Scientist: A histidine sits within reach of the binder among the surface loops of our target, a blue (type 1) copper domain-containing protein from Actinomycetota. The sequence may be just one domain of it.

Target: MQRSTKVTLAAVLFSSVLAACGGSSASESVVIPDTVGLEVHAVSGLKFDASSHTATAGDIEVAYVNEDSIRHTLVVVEGDTKVGSFELKVNKSGDVDLGTINLPAGNYVLLCTVPGHQNMKADLTVK

Starting minibinder, 65 residues: SGFFKEIFKDLSVKKLEEVYQEVYQVMEMVKAEGTEDSKKEAAFYFQMLEEIEELIEEKMAEEAQ

Predicted complex (target, then binder):
């Protein structure tokens, strides 16, 4: 009974399928649109998921994901000035907020504005 | 006004920010114990964090006058 070549190919494809299935069913993760150009997570310890992020200049769709148990916000600052009225808010674990900000190329800071979270920041490089 | 706000009402914004960080760390350690008693204790600290947030906002508004 033969069919052995197809069996080998199926095993390889199964490995790939398992990785894809794992990604789709783990859902404390949220549905993040393909149009998102910057994804930021608030994590335990009053901090973001990375100390630096990057994005492409222009209209940037931002996804903000709460992995922490308390509320967090996200704003963008250039120098000492908050950029526009942009603010994302998440209140409980698993919350997602989405928004769009237009940024020319430059260096910015991501901040949480919740009182007491004043050290919660990350660099944002826009190219 | 709340119970914790009265306790901390005379602290500066800078000191309140320091206390906030300490209370958050204690709350996180207590939550890690995972018992029913530790959950009640964590809720006590969570309430304290919320009242400190309000107090910081109130004091910053006063300082802006």
């Amino acid at each position: 009974m033969q069919r052995s070549t197809k069996v080998t190919l199926a095993a390889v494809l199964f490995s790939s399928v398992l990785a894809a299935c794992g990604g789709s069913s783990a859902s404390e993760s949220v549905v993040i649109p393909d149009t998102v150009g910057l994804e930021v997570h608030a994590v335990s310890g009053l901090k973001f998921d990375a100390s630096s992020h990057t994005a492409t200049a222009g209209d940037i769709e931002v996804a903000y994901v709460n992995e922490d148990s308390i509320r967090h916000t996200l704003v963008v600052v250039e120098g000492d000035t908050k950029v526009g009225s942009f603010e994302l808010k998440v209140n409980k674990s698993g919350d997602v907020d989405l928004g769009t900000i237009n940024l020319p190329a430059g260096n910015y800071v991501l901040l949480c504005t919740v009182p007491g979270h004043q050290n919660m920041k990350a660099d944002l490089t826009v190219k | 006004s709340g119970f914790f706000k009265e306790i901390f009402k005379d602290l500066s914004v800078k000191k309140l920010e320091e206390v906030y960080q300490e209370v958050y760390q204690v709350m996180e350690m207590v939550k890690a114990e995972g018992t029913e008693d530790s959950k009640k204790e964590a809720a006590f600290y969570f309430q304290m964090l919320e009242e400190i947030e309000e107090l910081i906002e109130e004091k910053m508004a006063e300082e802006a006058q």

How do they meet?

Colleague: The binder's second helix lies across the target's His117, Gln118, Ser44 to Leu46 and Asp68 to Ile70. Its third helix reaches Ile70, Arg71, Val114 and Pro115. All structures here are computed, and each change in binding comes from a prediction of the interface, not a measurement.

Scientist: What happens with p.Glu17Tyr + p.Tyr20Ser + p.Ile56Met in the binder?

Colleague: That mutant is far less likely to bind, by the model. Originally, Glu17 rests against the target's Gln118, Ile56 against Pro115, and Tyr20 against Gly116 and His117, with a hydrogen bond to the histidine. Afterwards, the binder has no reliable placement. Serine is probably too short to replace the tyrosine, but any of the three mutations could contribute.

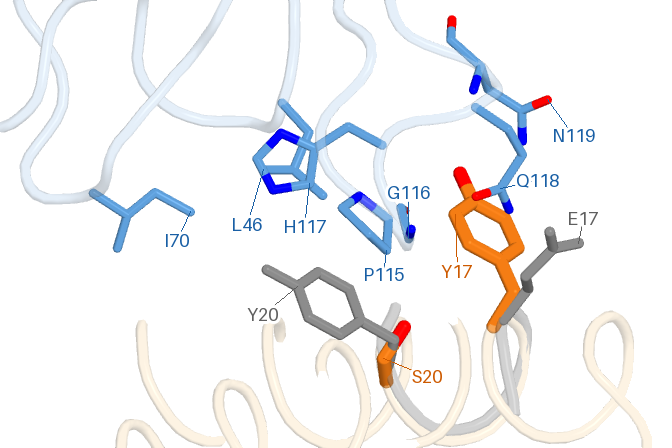
The p.Tyr20Ser and p.Glu17Tyr mutations laid onto the earlier pose near target Gly116, His117 and Gln118, with old side chains gray, new ones orange and target residues blue. In every panel, a dashed line is a polar contact in that particular model; some don't hold up in repeat predictions, and the text doesn't count them.

Scientist: And p.Glu17Gln alone?

Colleague: It gives a much better predicted binder and becomes the running best. Glutamine keeps the contact with the target's Gln118 while shedding the negative charge, so a neutral amide may suit this spot. Elsewhere, the binder's Tyr24 gains packing against target Asp68 and its Glu28 gains a hydrogen bond to Ser69, although its Gln21 loses one to the Gly116 backbone.

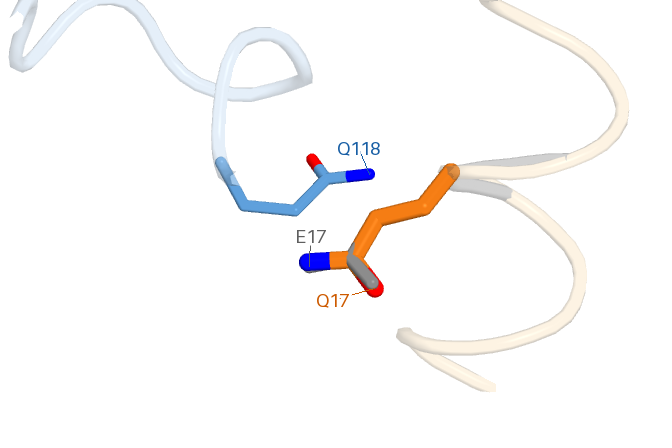
The p.Glu17Gln mutation beside target Gln118, with the old binder laid onto the new pose.

Scientist: What about p.Phe46Trp, on the third helix?

Colleague: It is expected to hurt badly. Both rings lie against the target's Ile70, so the contacts don't explain the drop. Tryptophan's larger double ring may be awkward to accommodate.

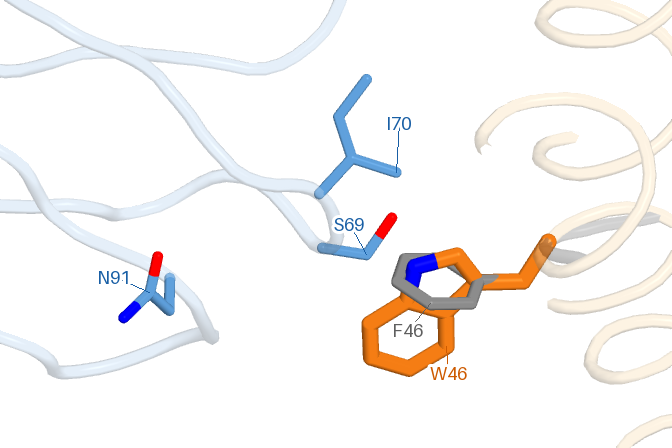
The p.Phe46Trp mutation near target Ser69 and Ile70, with the old binder laid onto the new pose.

Scientist: How does p.Tyr24Phe + p.Met27Trp + p.Glu41Trp fare?

Colleague: The combination is predicted to be very harmful, and the model finds no convincing arrangement. In the running best, Tyr24 nestles against the target's Gly45, Leu46, Asp68 and Ile70, hydrogen bonding to Asp68 and the Gly45 backbone. Met27 only grazes Ser69 and Ile70, and Glu41 has no lasting contact. Losing the tyrosine hydroxyl could matter, but so could adding two bulky tryptophans.

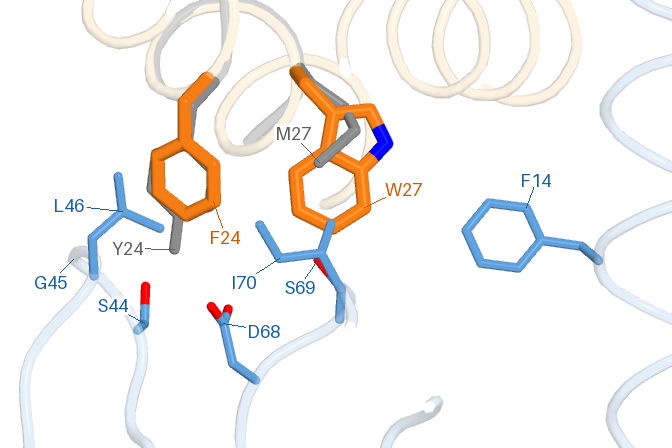
The p.Tyr24Phe and p.Met27Trp mutations laid onto the earlier pose near target Gly45, Asp68, Ser69 and Ile70.

Scientist: Suppose we take p.Phe46His.

Colleague: This mutant is more likely to bind, by the model, and the mutation joins Gln17 in the running best. Histidine meets the target's Ile70 just as phenylalanine does. Given the tryptophan result, I infer that a compact ring fits best, and its polarity may help if it is partly exposed to water.

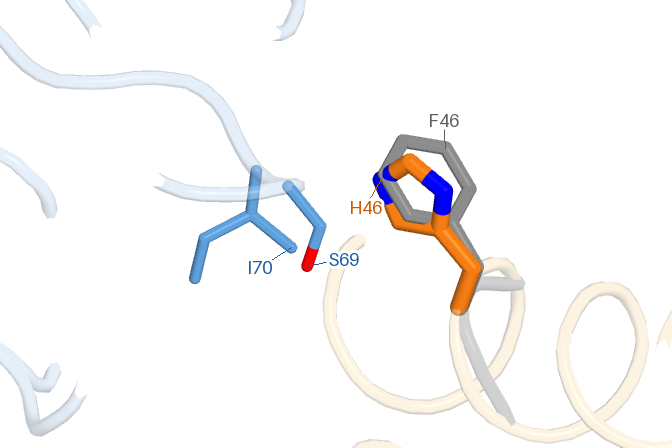
The p.Phe46His mutation near target Ser69 and Ile70, with the old binder laid onto the new pose.

Scientist: What does p.Lys31Ser do?

Colleague: It makes a poorer predicted binder. Lys31, on the second helix, lies against the target's Ser69 and hydrogen bonds to it. The short serine keeps no stable contact, the binder shifts, and its His46 comes away from Ile70. Giving up Ser69 without a replacement contact seems to loosen this side of the interface.

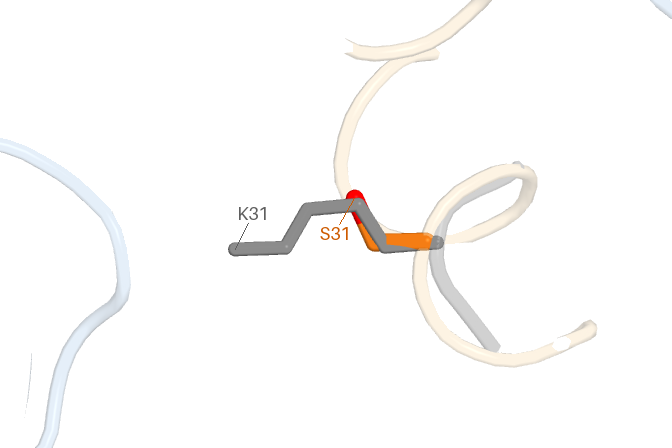
The p.Lys31Ser mutation, with the old binder laid onto the new pose and no target residue close enough to be drawn.

Scientist: And p.Glu53Phe?

Colleague: The prediction is that it is severely harmful. Glu53, on the third helix, forms a salt bridge with the target's Arg71 and sits against Val114 and Pro115. With phenylalanine, the model cannot place the binder with confidence. A ring might seem suited to those nonpolar neighbours, but it cannot supply the negative charge that pairs with arginine.

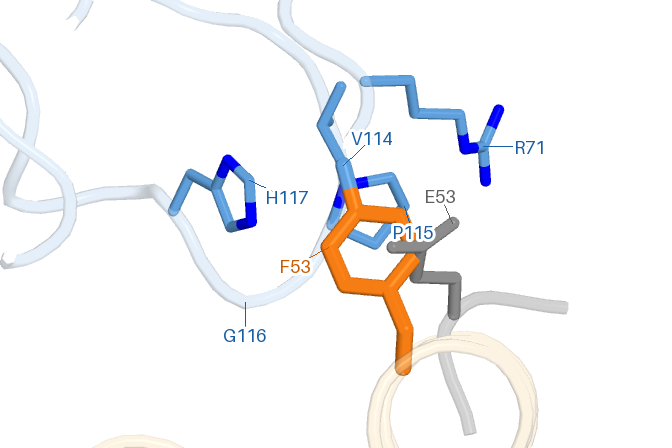
The p.Glu53Phe mutation near target Arg71, Val114 and Pro115.

Scientist: How about p.Lys31Pro?

Colleague: A much poorer predicted binder results. The lysine's contacts with target Ser69 disappear, and the binder's Tyr20 loses its packing against Leu46. Proline also lacks the backbone hydrogen that a helix uses for bonding, which may explain why it costs more than serine.

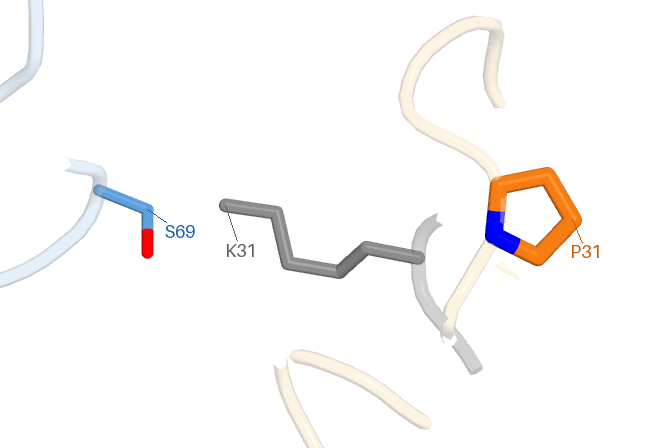
The p.Lys31Pro mutation near target Ser69.

Scientist: What comes of p.Tyr24Ile + p.Glu28Thr + p.Tyr45Glu?

Colleague: Together they are expected to hurt greatly, leaving no trustworthy pose. Isoleucine removes the ring and hydroxyl that Tyr24 presents to the target's Gly45 and Asp68. Threonine shortens Glu28, which hydrogen bonds to target Ser44 and Ser69. The binder's Tyr45 has no consistent contact to lose. The second helix changes are the obvious suspects, though this mutant cannot separate them.

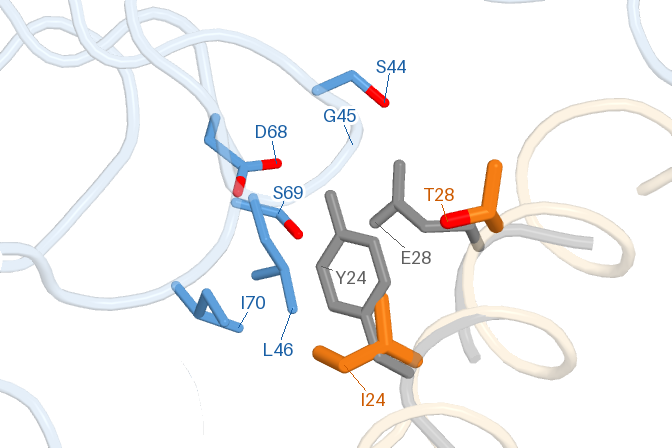
The p.Tyr24Ile and p.Glu28Thr mutations laid onto the earlier pose near target Ser44, Gly45, Asp68 and Ser69.

Scientist: What about reversing a charge with p.Glu28Lys?

Colleague: By the model, binding becomes far less likely. Glu28 sits near the target's negatively charged Asp68, so lysine looks attractive on paper, yet no dependable complex emerges. Perhaps its single amino group cannot replace the glutamate's hydrogen bonds to both Ser44 and Ser69. Positive charge alone is not enough in this design.

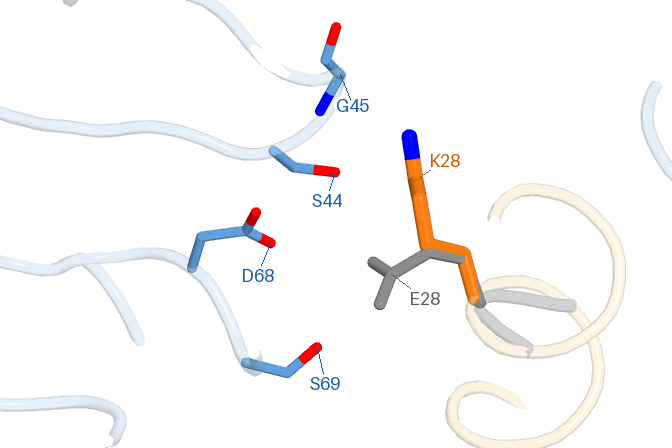
The p.Glu28Lys mutation laid onto the earlier pose near target Ser44, Asp68 and Ser69.

Scientist: And p.Tyr24Trp by itself?

Colleague: It too is predicted to be very harmful. Tryptophan retains none of the tyrosine's steady contacts with the target's Gly45, Leu46, Asp68 or Ile70. The binder moves, its Tyr20 leaves Leu46, and its Glu28 loses the hydrogen bond to Ser44. This spot appears to need tyrosine's particular shape and hydrogen bonding, which fits both combinations that replace it.

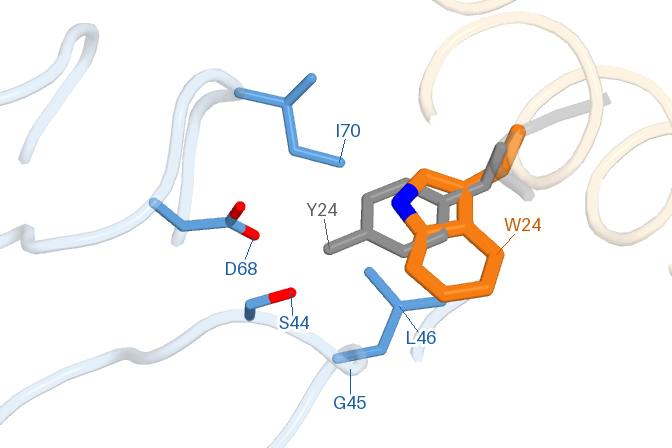
The p.Tyr24Trp mutation near target Gly45, Leu46, Asp68 and Ile70.

Scientist: How does p.Glu53Tyr do?

Colleague: It is a far poorer predicted binder, with no well-defined position on the target. Tyrosine offers a hydroxyl, but like phenylalanine it is bulky and uncharged, and cannot form the glutamate's salt bridge with target Arg71. Both results suggest that this charge pair anchors the third helix.

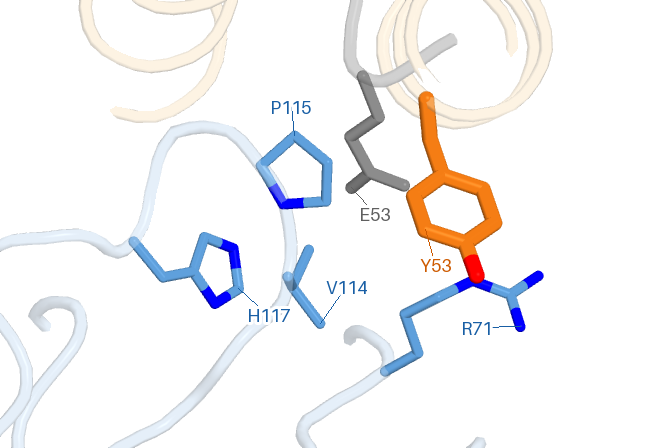
The p.Glu53Tyr mutation near target Arg71, Val114 and Pro115.

Scientist: What about p.Glu41Ala?

Colleague: That is predicted to be helpful, so Ala41 joins Gln17 and His46 in the running best. Neither side chain makes a persistent contact with the target, which leaves the gain unexplained at the interface. Alanine favors helices and might steady the third one, but that is conjecture.

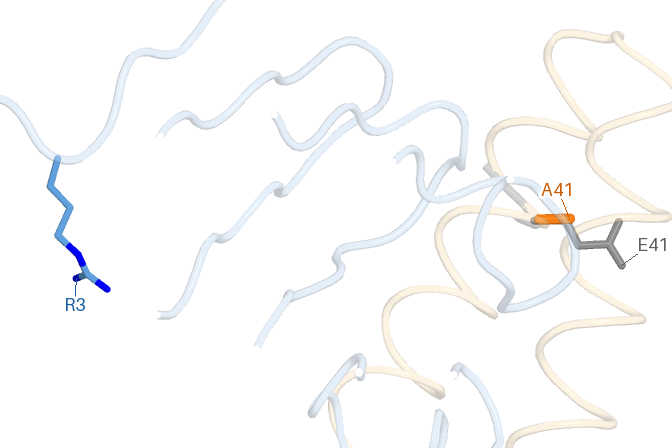
The p.Glu41Ala mutation with target Arg3.

Scientist: And p.Tyr20Phe?

Colleague: The model expects it to hurt a great deal. Tyr20 lies against the target's Leu46, Gly116 and His117 and hydrogen bonds to the histidine. Phenylalanine removes only the hydroxyl, yet the binder no longer docks convincingly. That points to the hydrogen bond as essential. Serine has a hydroxyl too, but in the earlier combination it presumably lacks the reach.

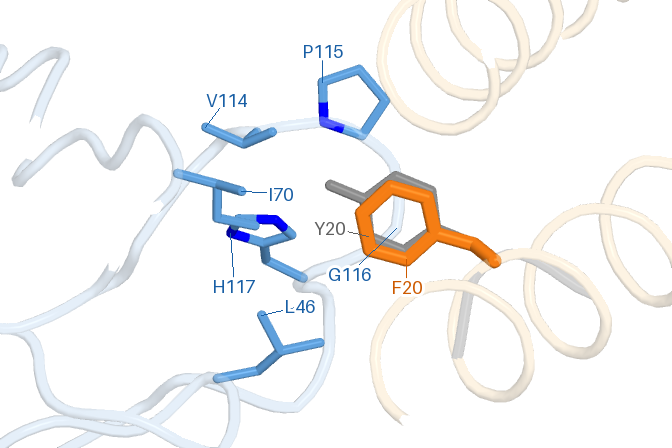
The p.Tyr20Phe mutation laid onto the earlier pose near target Leu46, Gly116 and His117.

Scientist: What happens with p.His46Gln?

Colleague: The mutant is less likely to bind, by the model. Glutamine still touches the target's Ile70, but the binder's Lys31 loses its packing against Ser69. Polarity alone therefore seems not to explain histidine's advantage. A small, rigid ring may sit better here than a flexible amide.

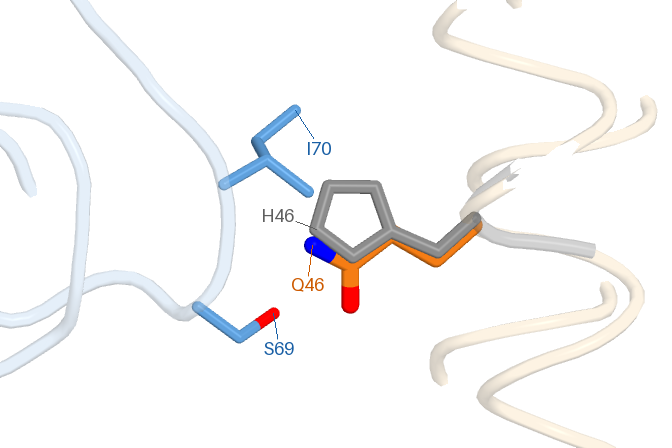
The p.His46Gln mutation near target Ser69 and Ile70.

Scientist: What about p.Met27His + p.Glu28Arg + p.Lys31Leu?

Colleague: This is a better predicted binder, and all three mutations enter the running best. Met27 rests on the target's Ile70, whereas His27 lies against Ser69 and hydrogen bonds to it. Arg28 keeps the glutamate's hydrogen bonds to Ser44 and Ser69 and replaces the like-charge encounter with Asp68 with a salt bridge. Leu31 only brushes Ser69, giving up the lysine's hydrogen bond.

His27 may take over the role of Lys31, which would explain why losing that lysine is tolerable here. Arginine's broad guanidinium group can also serve more partners than lysine's tip, a possible reason for the contrast with p.Glu28Lys. Still, the gain belongs to the three together.

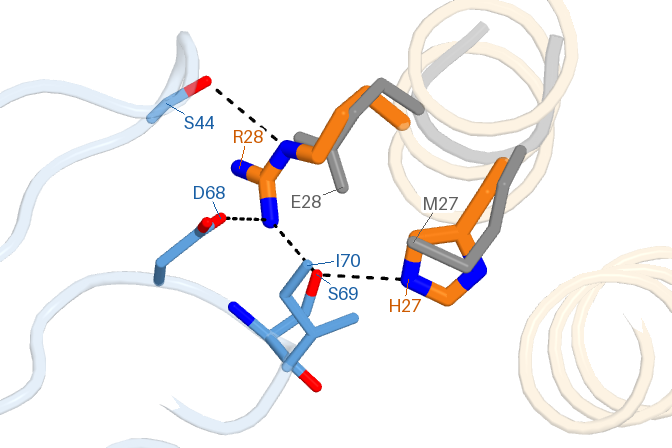
The p.Glu28Arg and p.Met27His mutations near target Ser44, Asp68, Ser69 and Ile70.

Scientist: And p.His27Thr?

Colleague: It is expected to hurt. Threonine scarcely reaches the target's Ser69, and the histidine's hydrogen bond is gone. The binder shifts, its Arg28 loses both the Asp68 salt bridge and the Ser69 hydrogen bond, and its His46 leaves Ile70. His27 thus appears to hold its neighbours in position.

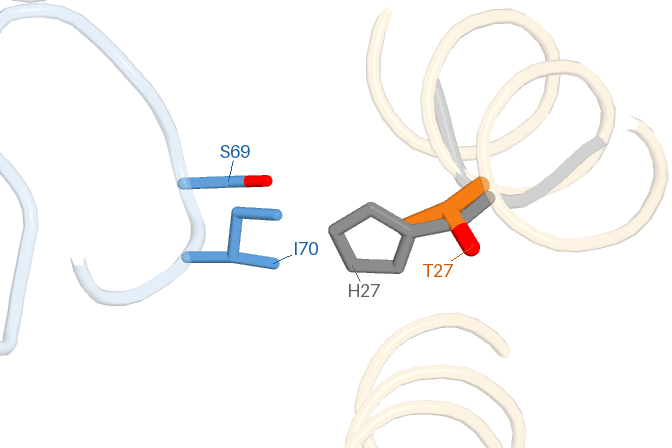
The p.His27Thr mutation near target Ser69 and Ile70.

Scientist: Which design comes out best overall?

Colleague: The one carrying p.Glu17Gln + p.Met27His + p.Glu28Arg + p.Lys31Leu + p.Glu41Ala + p.Phe46His. It is a far better predicted binder than the starting design, and the model is confident about its interface.

Its sequence is: SGFFKEIFKDLSVKKLQEVYQEVYQVHRMVLAEGTEDSKKAAAFYHQMLEEIEELIEEKMAEEAQ

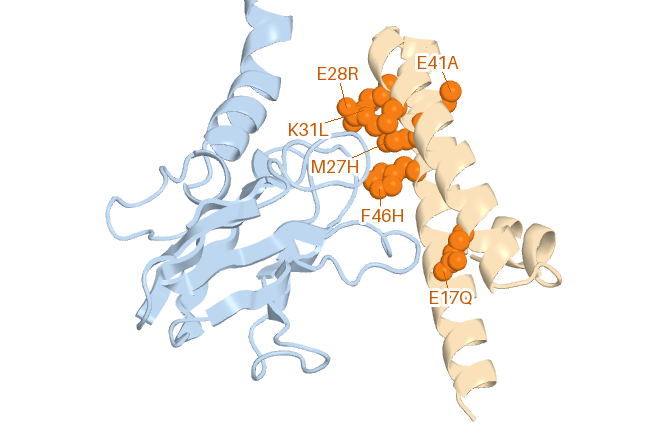
The whole final complex, with the target pale blue, the binder pale orange and side chains that differ from the start as orange spheres.

Scientist: So what does this target want from a binder?

Colleague: The predictions favor three anchors: Tyr20 hydrogen bonding to the target's His117, Tyr24 fitting against Leu46 and Ile70 while bonding to Gly45 and Asp68, and Glu53 pairing with Arg71. Around them, they favor neutral Gln17 beside the target's Gln118 and compact His46 against Ile70. The target's Ser44, Asp68 and Ser69 seem best served by long side chains that hydrogen bond, here His27 and Arg28, accompanied by Leu31. Ile56 supplies nonpolar contact with Pro115, though its contribution is not isolated, and Ala41 is favored without a steady contact.

The predictions argue against replacing either tyrosine, putting an aromatic ring at binder position 53, tryptophan at 46 or proline at 31, and relying on lysine at 28 for its charge alone. They also disfavor shortening whichever side chain holds the target's Ser69 unless another takes its place.